# Nanobody variants against a bacterial ABM domain-containing protein

A proline, the first of two in a row, sat at the centre of the binding site on this bacterial ABM domain-containing protein. Its loop linked a hydrophobic helical patch to a β-strand.

Target sequence: MSKVSMVGKITCKDGQGDAMEAVFADMVAACKDESGLEIYSYHRGDNNTYWFFALMTNQEAMKGHGQNDAMKQAMAAFGSVMAAPPEMHVTTPVVANGFDC

Starting nanobody: EVQLVESGGGVVQPGGSLRLSCAASGFTFRDYAMYWYRQAAGIERELIAAIQFDGLIWYVDSVKGRFTISRDNSENTMYLQMNSLRAEDTGLYYCARPLSPGSTSTGPDLLIWGQGTLVTVSS

Here is the predicted structure of the unmutated complex.
Amino acid sequence: MSKVSMVGKITCKDGQGDAMEAVFADMVAACKDESGLEIYSYHRGDNNTYWFFALMTNQEAMKGHGQNDAMKQAMAAFGSVMAAPPEMHVTTPVVANGFDC
Amino acid sequence: EVQLVESGGGVVQPGGSLRLSCAASGFTFRDYAMYWYRQAAGIERELIAAIQFDGLIWYVDSVKGRFTISRDNSENTMYLQMNSLRAEDTGLYYCARPLSPGSTSTGPDLLIWGQGTLVTVSS
């Protein structure tokens, strides 16, 4: 069975980049003990836009990530820095170097 | 068939409250992000509140603290509690969902729309 991934975009309010990246750091730290979360990364793009990738072992790991209370607490800070709700998509990895699909 | 039916709109005085409902059918409601948009006359639809399938909630700054989005997955219904209403809140209110489960796209062409319910705030 293929692993499960998520790809997404987060748009930051003007001037809030440092605060947004601090929220990302808290979110990544909150997920350090999720054994089924194999990759979790945030990327600075152009025009106040950030991109993220998550790779989970299976569907159950994805559901557990969505129910992580420490993650929900870290996400509470998003409201002050996000210009729009996060845009994300659940995806299936097809081919990769660096991890097994 | 997928249907989104808004209700609860009406005429209220400034400072008043309304509760909007969006009844959903024809799909697995719990798997979808759900959105409230509003449209004033002559203006493009504006996303005002979102509730994702994982429970993440977002509001545009102009309604934050006054409006509360919620959902009841057992009743396939999303709500918008609107308090401290102002004249600028007047408009047609739509519920919407993305085309696919597991998506939180908000582009107007990437959404399925309800028909809208009218909210008028006037003295």

All structures and effects here were computed, and none was measured. Residues are numbered sequentially along each chain, without an antibody numbering scheme.

In the starting model, binder L47, A50 and W58 gathered around that proline, target P85. Binder L56 lay against the helical patch, CDR3 ran along target M88 to V90, and binder D61 formed a salt bridge with target K13. Each design mutated the current lead, initially the starting nanobody, and was compared with it.

## The proline loop and neighbouring strand

Design 1 made W58V in CDR2, replacing a tryptophan that covered target M82, A83, A84 and P85. It ranked worse. No reliable binding pose emerged, probably because valine was too small to span the loop as the flat indole ring had.

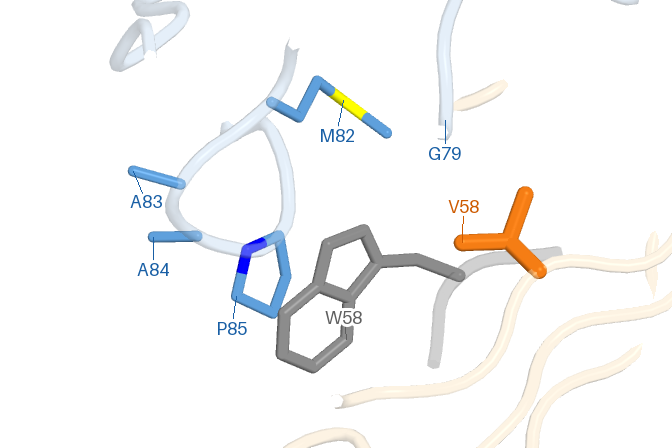
W58V near target M82 to P85, with the old side chain gray, the new one orange and target residues blue. Throughout, dashed lines are the polar contacts of just the one model drawn; a bond that most other predictions lack is treated as absent in the text.

Design 2 carried Q52F/T104R. Binder Q52 had hydrogen-bonded to the backbone of target P86, while T104 in CDR3 had bonded to the backbones of target P86 and M88 and leaned on M88. The pair was predicted to be harmful, and the nanobody could not be placed with confidence. Bulkier side chains may have crowded the strand, though neither mutation was tested alone.

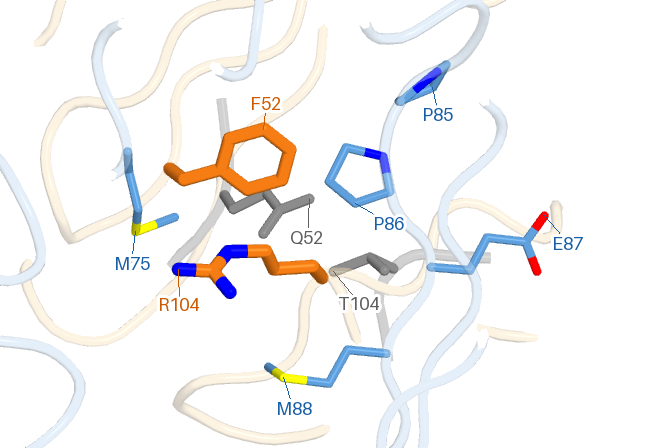
Q52F/T104R beside target P86, E87 and M88.

In design 3, F53H replaced a CDR2 phenylalanine that rested on target M88. Predicted affinity rose, and this became the current lead. H53 made no lasting target contact. Binder W58 gained a hydrogen bond to the backbone of target M82, while binder Q52 lost its bond to target P86. Removing the phenyl ring may have let CDR2 settle differently against the loop.

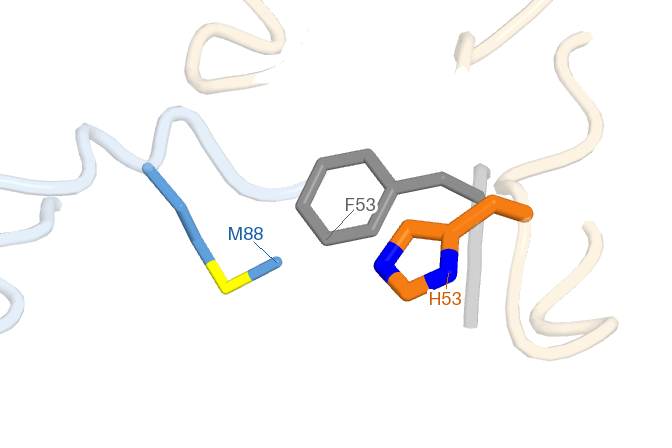
F53H next to target M88.

## CDR2 and CDR3 along the target strand

Design 4 introduced Q52Y/G102T. Binder Q52 now only grazed target P86 and M88, and G102 shared a backbone hydrogen bond with target V90. The ranking hardly moved, so the lead was kept. Y52 packed against target P86 and M88 and bonded to the P86 backbone, and T102 added packing on target V90. Losses at the loop may have offset this: binder A50 left target P85, and binder W58 lost its M82 bond and A83 packing.

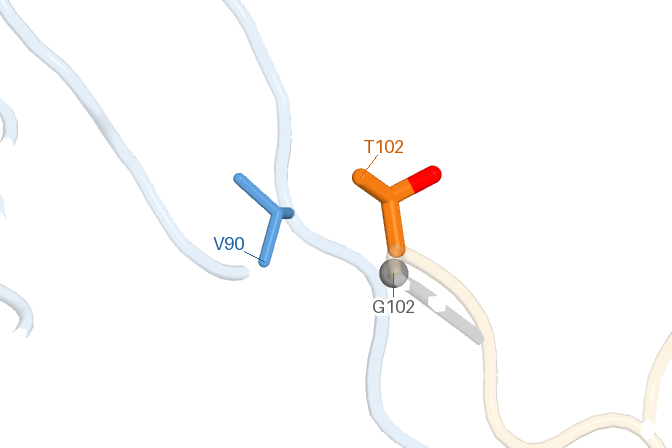
G102T beside target V90.

Design 5 was D54M/S105N. Binder D54 had brushed target M75, and S105 had hydrogen-bonded to target E87. The combination was predicted to diminish binding. M54 reached target G66 and binder Q52 regained its bond to P86, but N105 only skimmed target H89. Binder G102 and S103 also lost their bonds to target V90 and H89, suggesting a loosened CDR3.

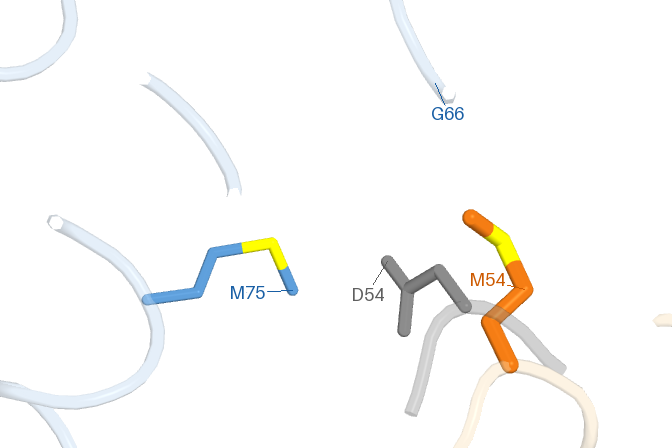
D54M with target G66 and M75.

Design 6, Q52L/G102K, changed the glutamine lying loosely by target P86 and M88 and the glycine paired with target V90. It ranked better and became the current lead, with F53H retained. L52 touched target M88 only lightly, while K102 kept the backbone bond and added packing on V90. The lysine's methylene groups may have suited that valine, or leucine may have been easier to bury than an unpaired amide. The two effects were not separated.

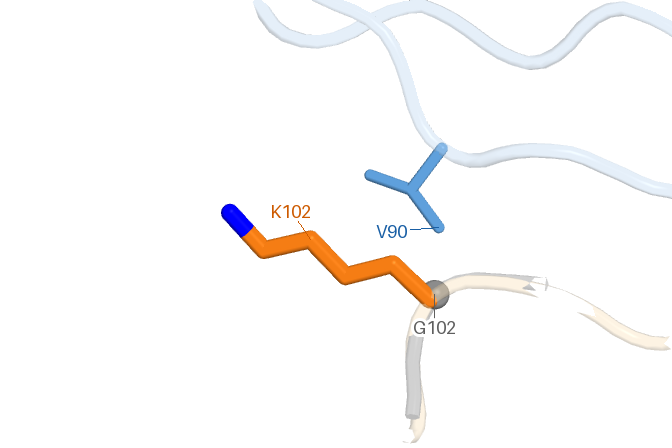
G102K beside target V90.

Design 7 made K102T/S103Y, where the lysine had bonded to and packed against target V90 and the serine had grazed target M88 and H89. Predicted affinity fell. T102 preserved both kinds of contact with V90 and Y103 packed against H89, so the contacts did not explain the decline.

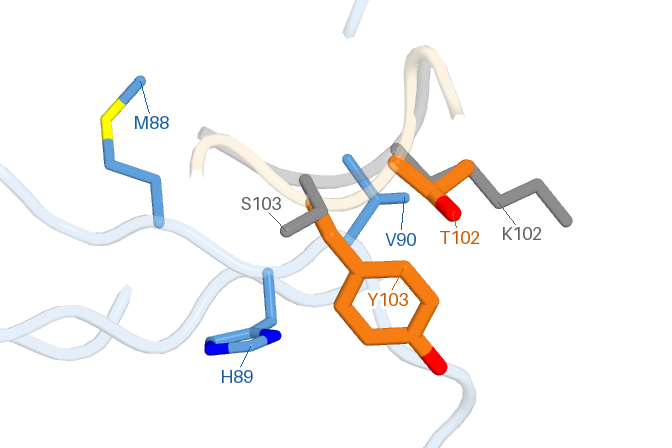
K102T/S103Y along target M88, H89 and V90.

In design 8, S105T added a methyl group to a serine in faint contact with target E87 and H89. It was predicted to be harmless but offered no gain and was not kept. T105 remained just as peripheral. Binder K102 lost its hold on target V90 while binder S103 bonded to that residue's backbone, perhaps an even exchange.

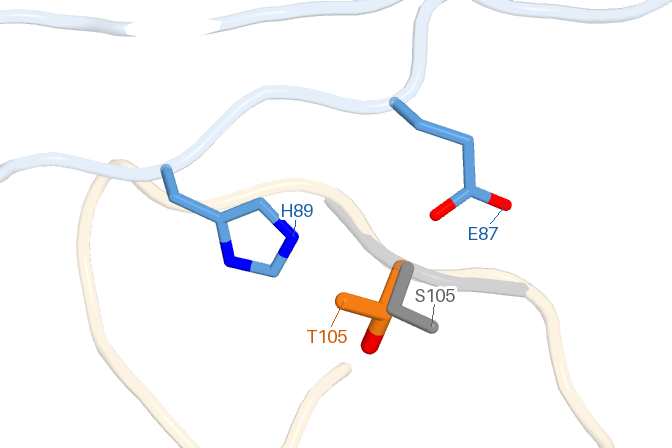
S105T near target E87 and H89.

Design 9, S103D, put a negative charge where serine had lightly touched target M88 and H89. This was predicted to be damaging. D103 hydrogen-bonded to H89 and packed against it, while binder K102 lost its backbone bond to target V90. Design 8 had lost that bond without penalty, so the cost of partly burying a carboxylate seemed a likelier cause.

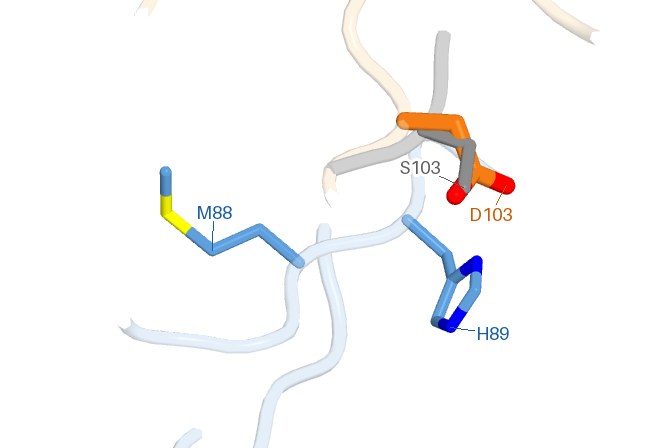
S103D beside target M88 and H89.

## The helical patch and the start of the strand

Design 10 carried L56I/S105N. Binder L56 had nestled among target M75, F78, M82 and P86, whereas S105 had scarcely reached target E87 and H89. It ranked far worse and gave no dependable pose. Isoleucine branches closer to the backbone than leucine and may have fitted the patch poorly. However, S105N had also been part of design 5 and could have shared the blame.

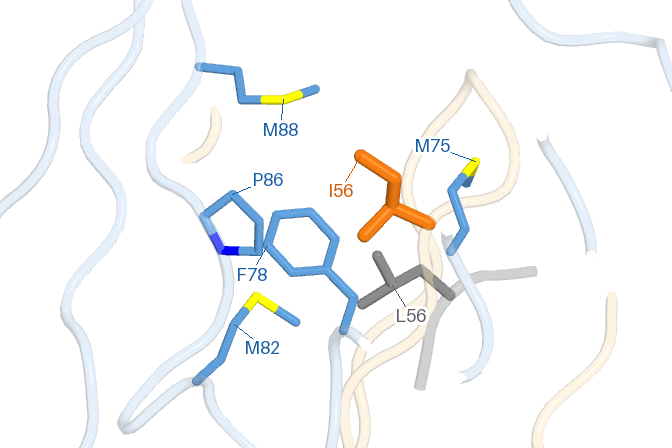
L56I among target M75, F78, M82 and P86.

Design 11, T104S, trimmed the threonine bonded to the backbones of target P86 and M88. The mutation was predicted to be tolerated, with no advantage, and the lead stood. S104 kept those bonds, suggesting that the hydroxyl and main chain mattered more than the methyl. As in design 8, binder S103 took over from K102 at target V90.

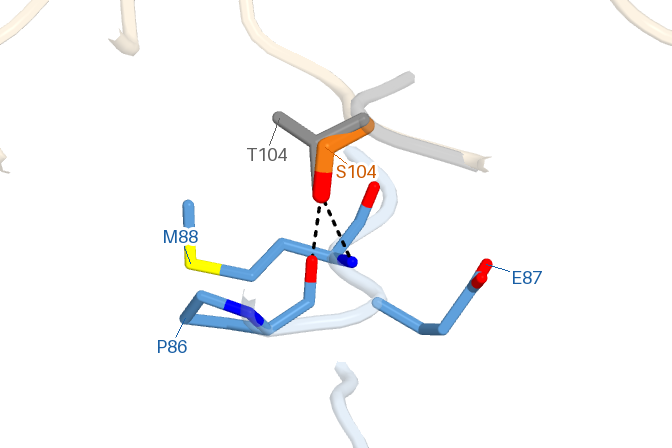
T104S alongside target P86, E87 and M88.

## CDR2 around the proline loop

In design 12, H53S replaced a histidine that had no persistent target contact. It was predicted to boost binding and became the current lead. S53 had no steady partner either, although binder K64 regained a hydrogen bond to the backbone of target G79. The trend from phenylalanine through histidine to serine suggested that a small polar residue helped indirectly, perhaps through the shape of CDR2.

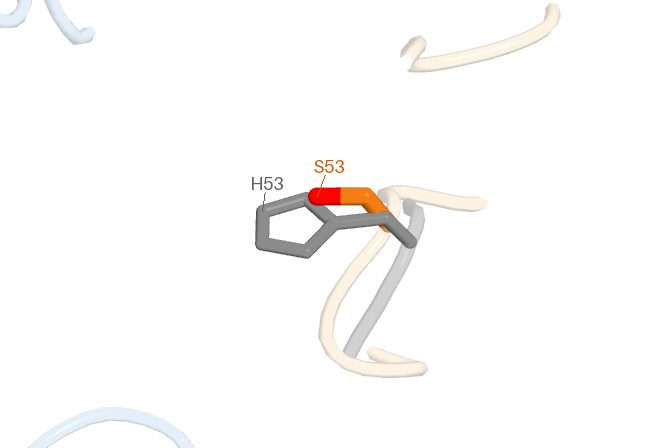
H53S, with no target residue near enough to be drawn.

Design 13 made L52D/W58I. Binder L52 had rested on target P86, and W58 had covered target M82 to P85 while bonding to the M82 backbone. Predicted affinity fell sharply, and no trustworthy pose was found. Losing the indole and placing a charge beside a nonpolar proline were both plausible causes.

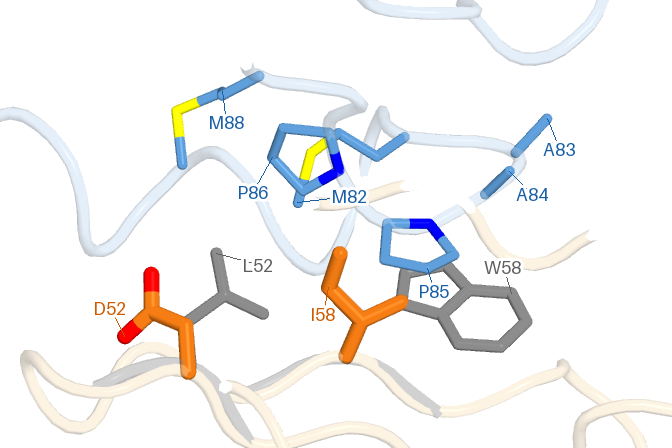
L52D/W58I laid onto the earlier design's pose, with target M82 to P86 and M88.

Design 14, L52Y, changed only the leucine lying on target P86. It ranked worse. Y52 bonded to the P86 backbone and packed against P86 and M88, but binder A50 again left target P85, and binder W58 lost its M82 bond and A83 packing. These losses matched design 4, implying that tyrosine made its own contacts at its neighbours' expense.

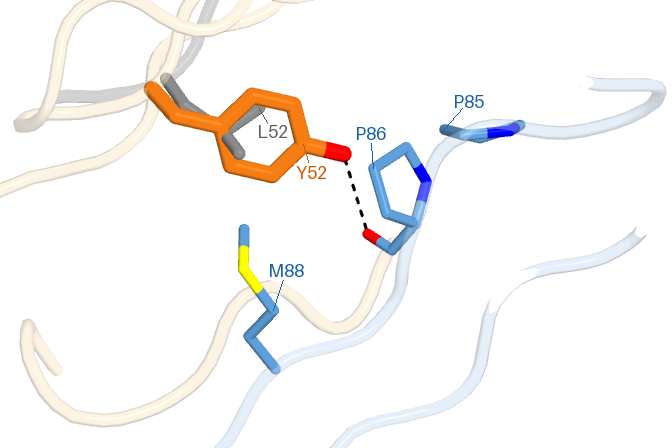
L52Y beside target P85, P86 and M88.

Design 15, W58I/S105K, replaced the tryptophan spanning target M82 to P85 and the serine at the fringe of target E87 and H89. The pair was predicted to be very harmful, and its placement on the target was uncertain. Lysine's role was unresolved, but every design lacking W58 had lost a reliable pose, which pointed toward the missing ring.

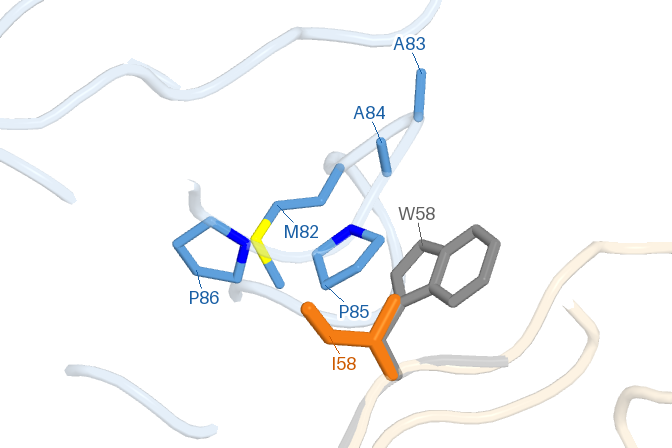
W58I laid onto the earlier design's pose, with target M82 to P86.

## The strand and helix flanking the loop

In design 16, S103R replaced a serine that now hydrogen-bonded to target H89. Predicted affinity was essentially unchanged, and the mutation was not adopted. R103 packed against H89, binder L56 picked up target M82, and binder K64 traded its G79 bond for packing on target S80. Arginine's flexibility may have let it fit while leaving its charge in solvent.

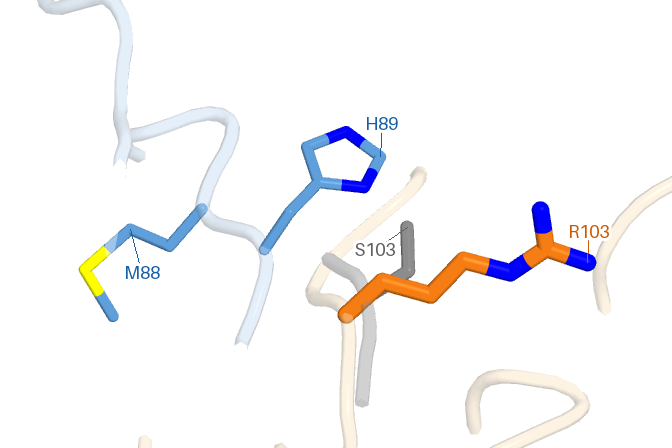
S103R near target M88 and H89.

Design 17 made L56H at the leucine seated against target M75, F78 and P86. It was predicted to diminish binding greatly. H56 retained only M75, binder W58 lost its bond to target M82, and binder T104 stopped packing on target M88. A flat, polar imidazole apparently could not fill this hydrophobic patch, and the disturbance spread.

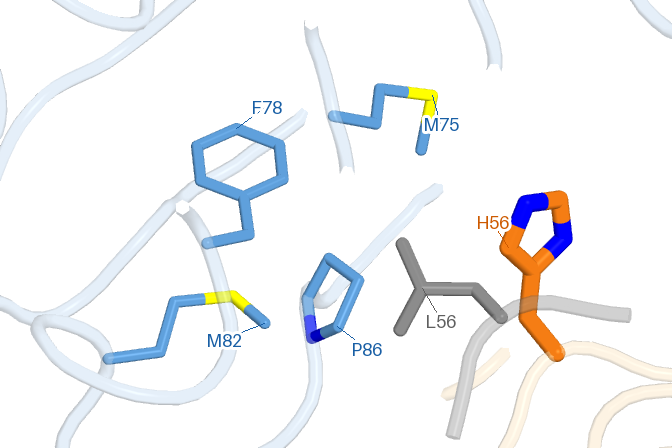
L56H among target M75, F78, M82 and P86.

Design 18, L56V/T104S, shortened that same leucine along with the threonine that bonded to target P86 and M88 and packed on M88. It ranked far worse. V56 reached target M75 and P86 but not F78, while S104 kept its hydrogen bonds without the packing. Since T104S alone had been tolerated in an earlier lead, valine's shorter reach was the likelier cause.

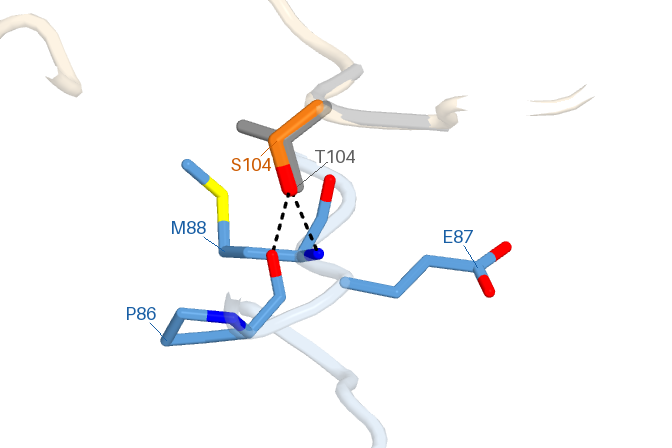
T104S next to target P86, E87 and M88.

Design 19 carried L52N/S103R, replacing the leucine on target P86 and the serine bonded to target H89. It was predicted to be damaging. N52 barely reached P86, while R103 packed against H89 and formed a salt bridge with target E87. Binder L56 gained target M82, and binder K64 moved its hydrogen bond from target G79 to S80. S103R alone had been neutral, so the loss of nonpolar packing at position 52 probably accounted for the drop.

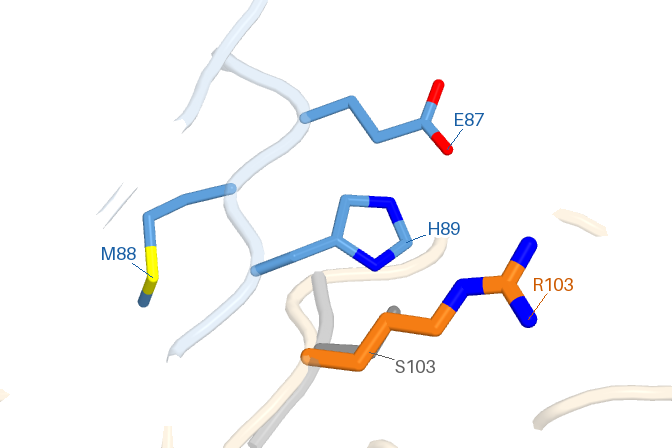
S103R with target E87, M88 and H89.

## The whole interface

The best design overall was design 12, carrying Q52L/F53S/G102K relative to the start. It ranked far better than the starting nanobody, and its interface was predicted with moderate confidence.

Final sequence: EVQLVESGGGVVQPGGSLRLSCAASGFTFRDYAMYWYRQAAGIERELIAAILSDGLIWYVDSVKGRFTISRDNSENTMYLQMNSLRAEDTGLYYCARPLSPKSTSTGPDLLIWGQGTLVTVSS

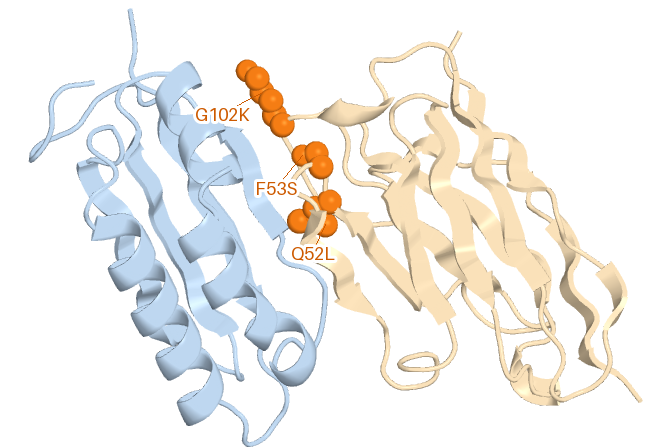
The final complex, with the target pale blue, the binder pale orange and side chains that differ from the start as orange spheres.

The predictions favored a binder that gripped the target's proline loop and helical patch with well-fitted hydrophobic side chains. That meant tryptophan at binder position 58, spread across target M82 to P85, and leucine at 56, reaching target M75, F78 and P86. Leucine suited position 52, and a small polar residue suited 53. Binder L47, A50, D61 and K64 also contacted the target but were never varied.

Along the target strand, the predictions favored backbone pairing, with threonine or serine at binder position 104. Lysine at 102 fitted against target V90, although its benefit was seen only together with Q52L. Position 103 accepted serine or arginine, and 105 serine or threonine. The models argued against smaller aliphatic residues at 58, polar or β-branched residues at 56, aromatic or small polar replacements for leucine at 52, and aspartate at 103. Added contacts brought no predicted gain when they loosened the binder's hold on the proline loop.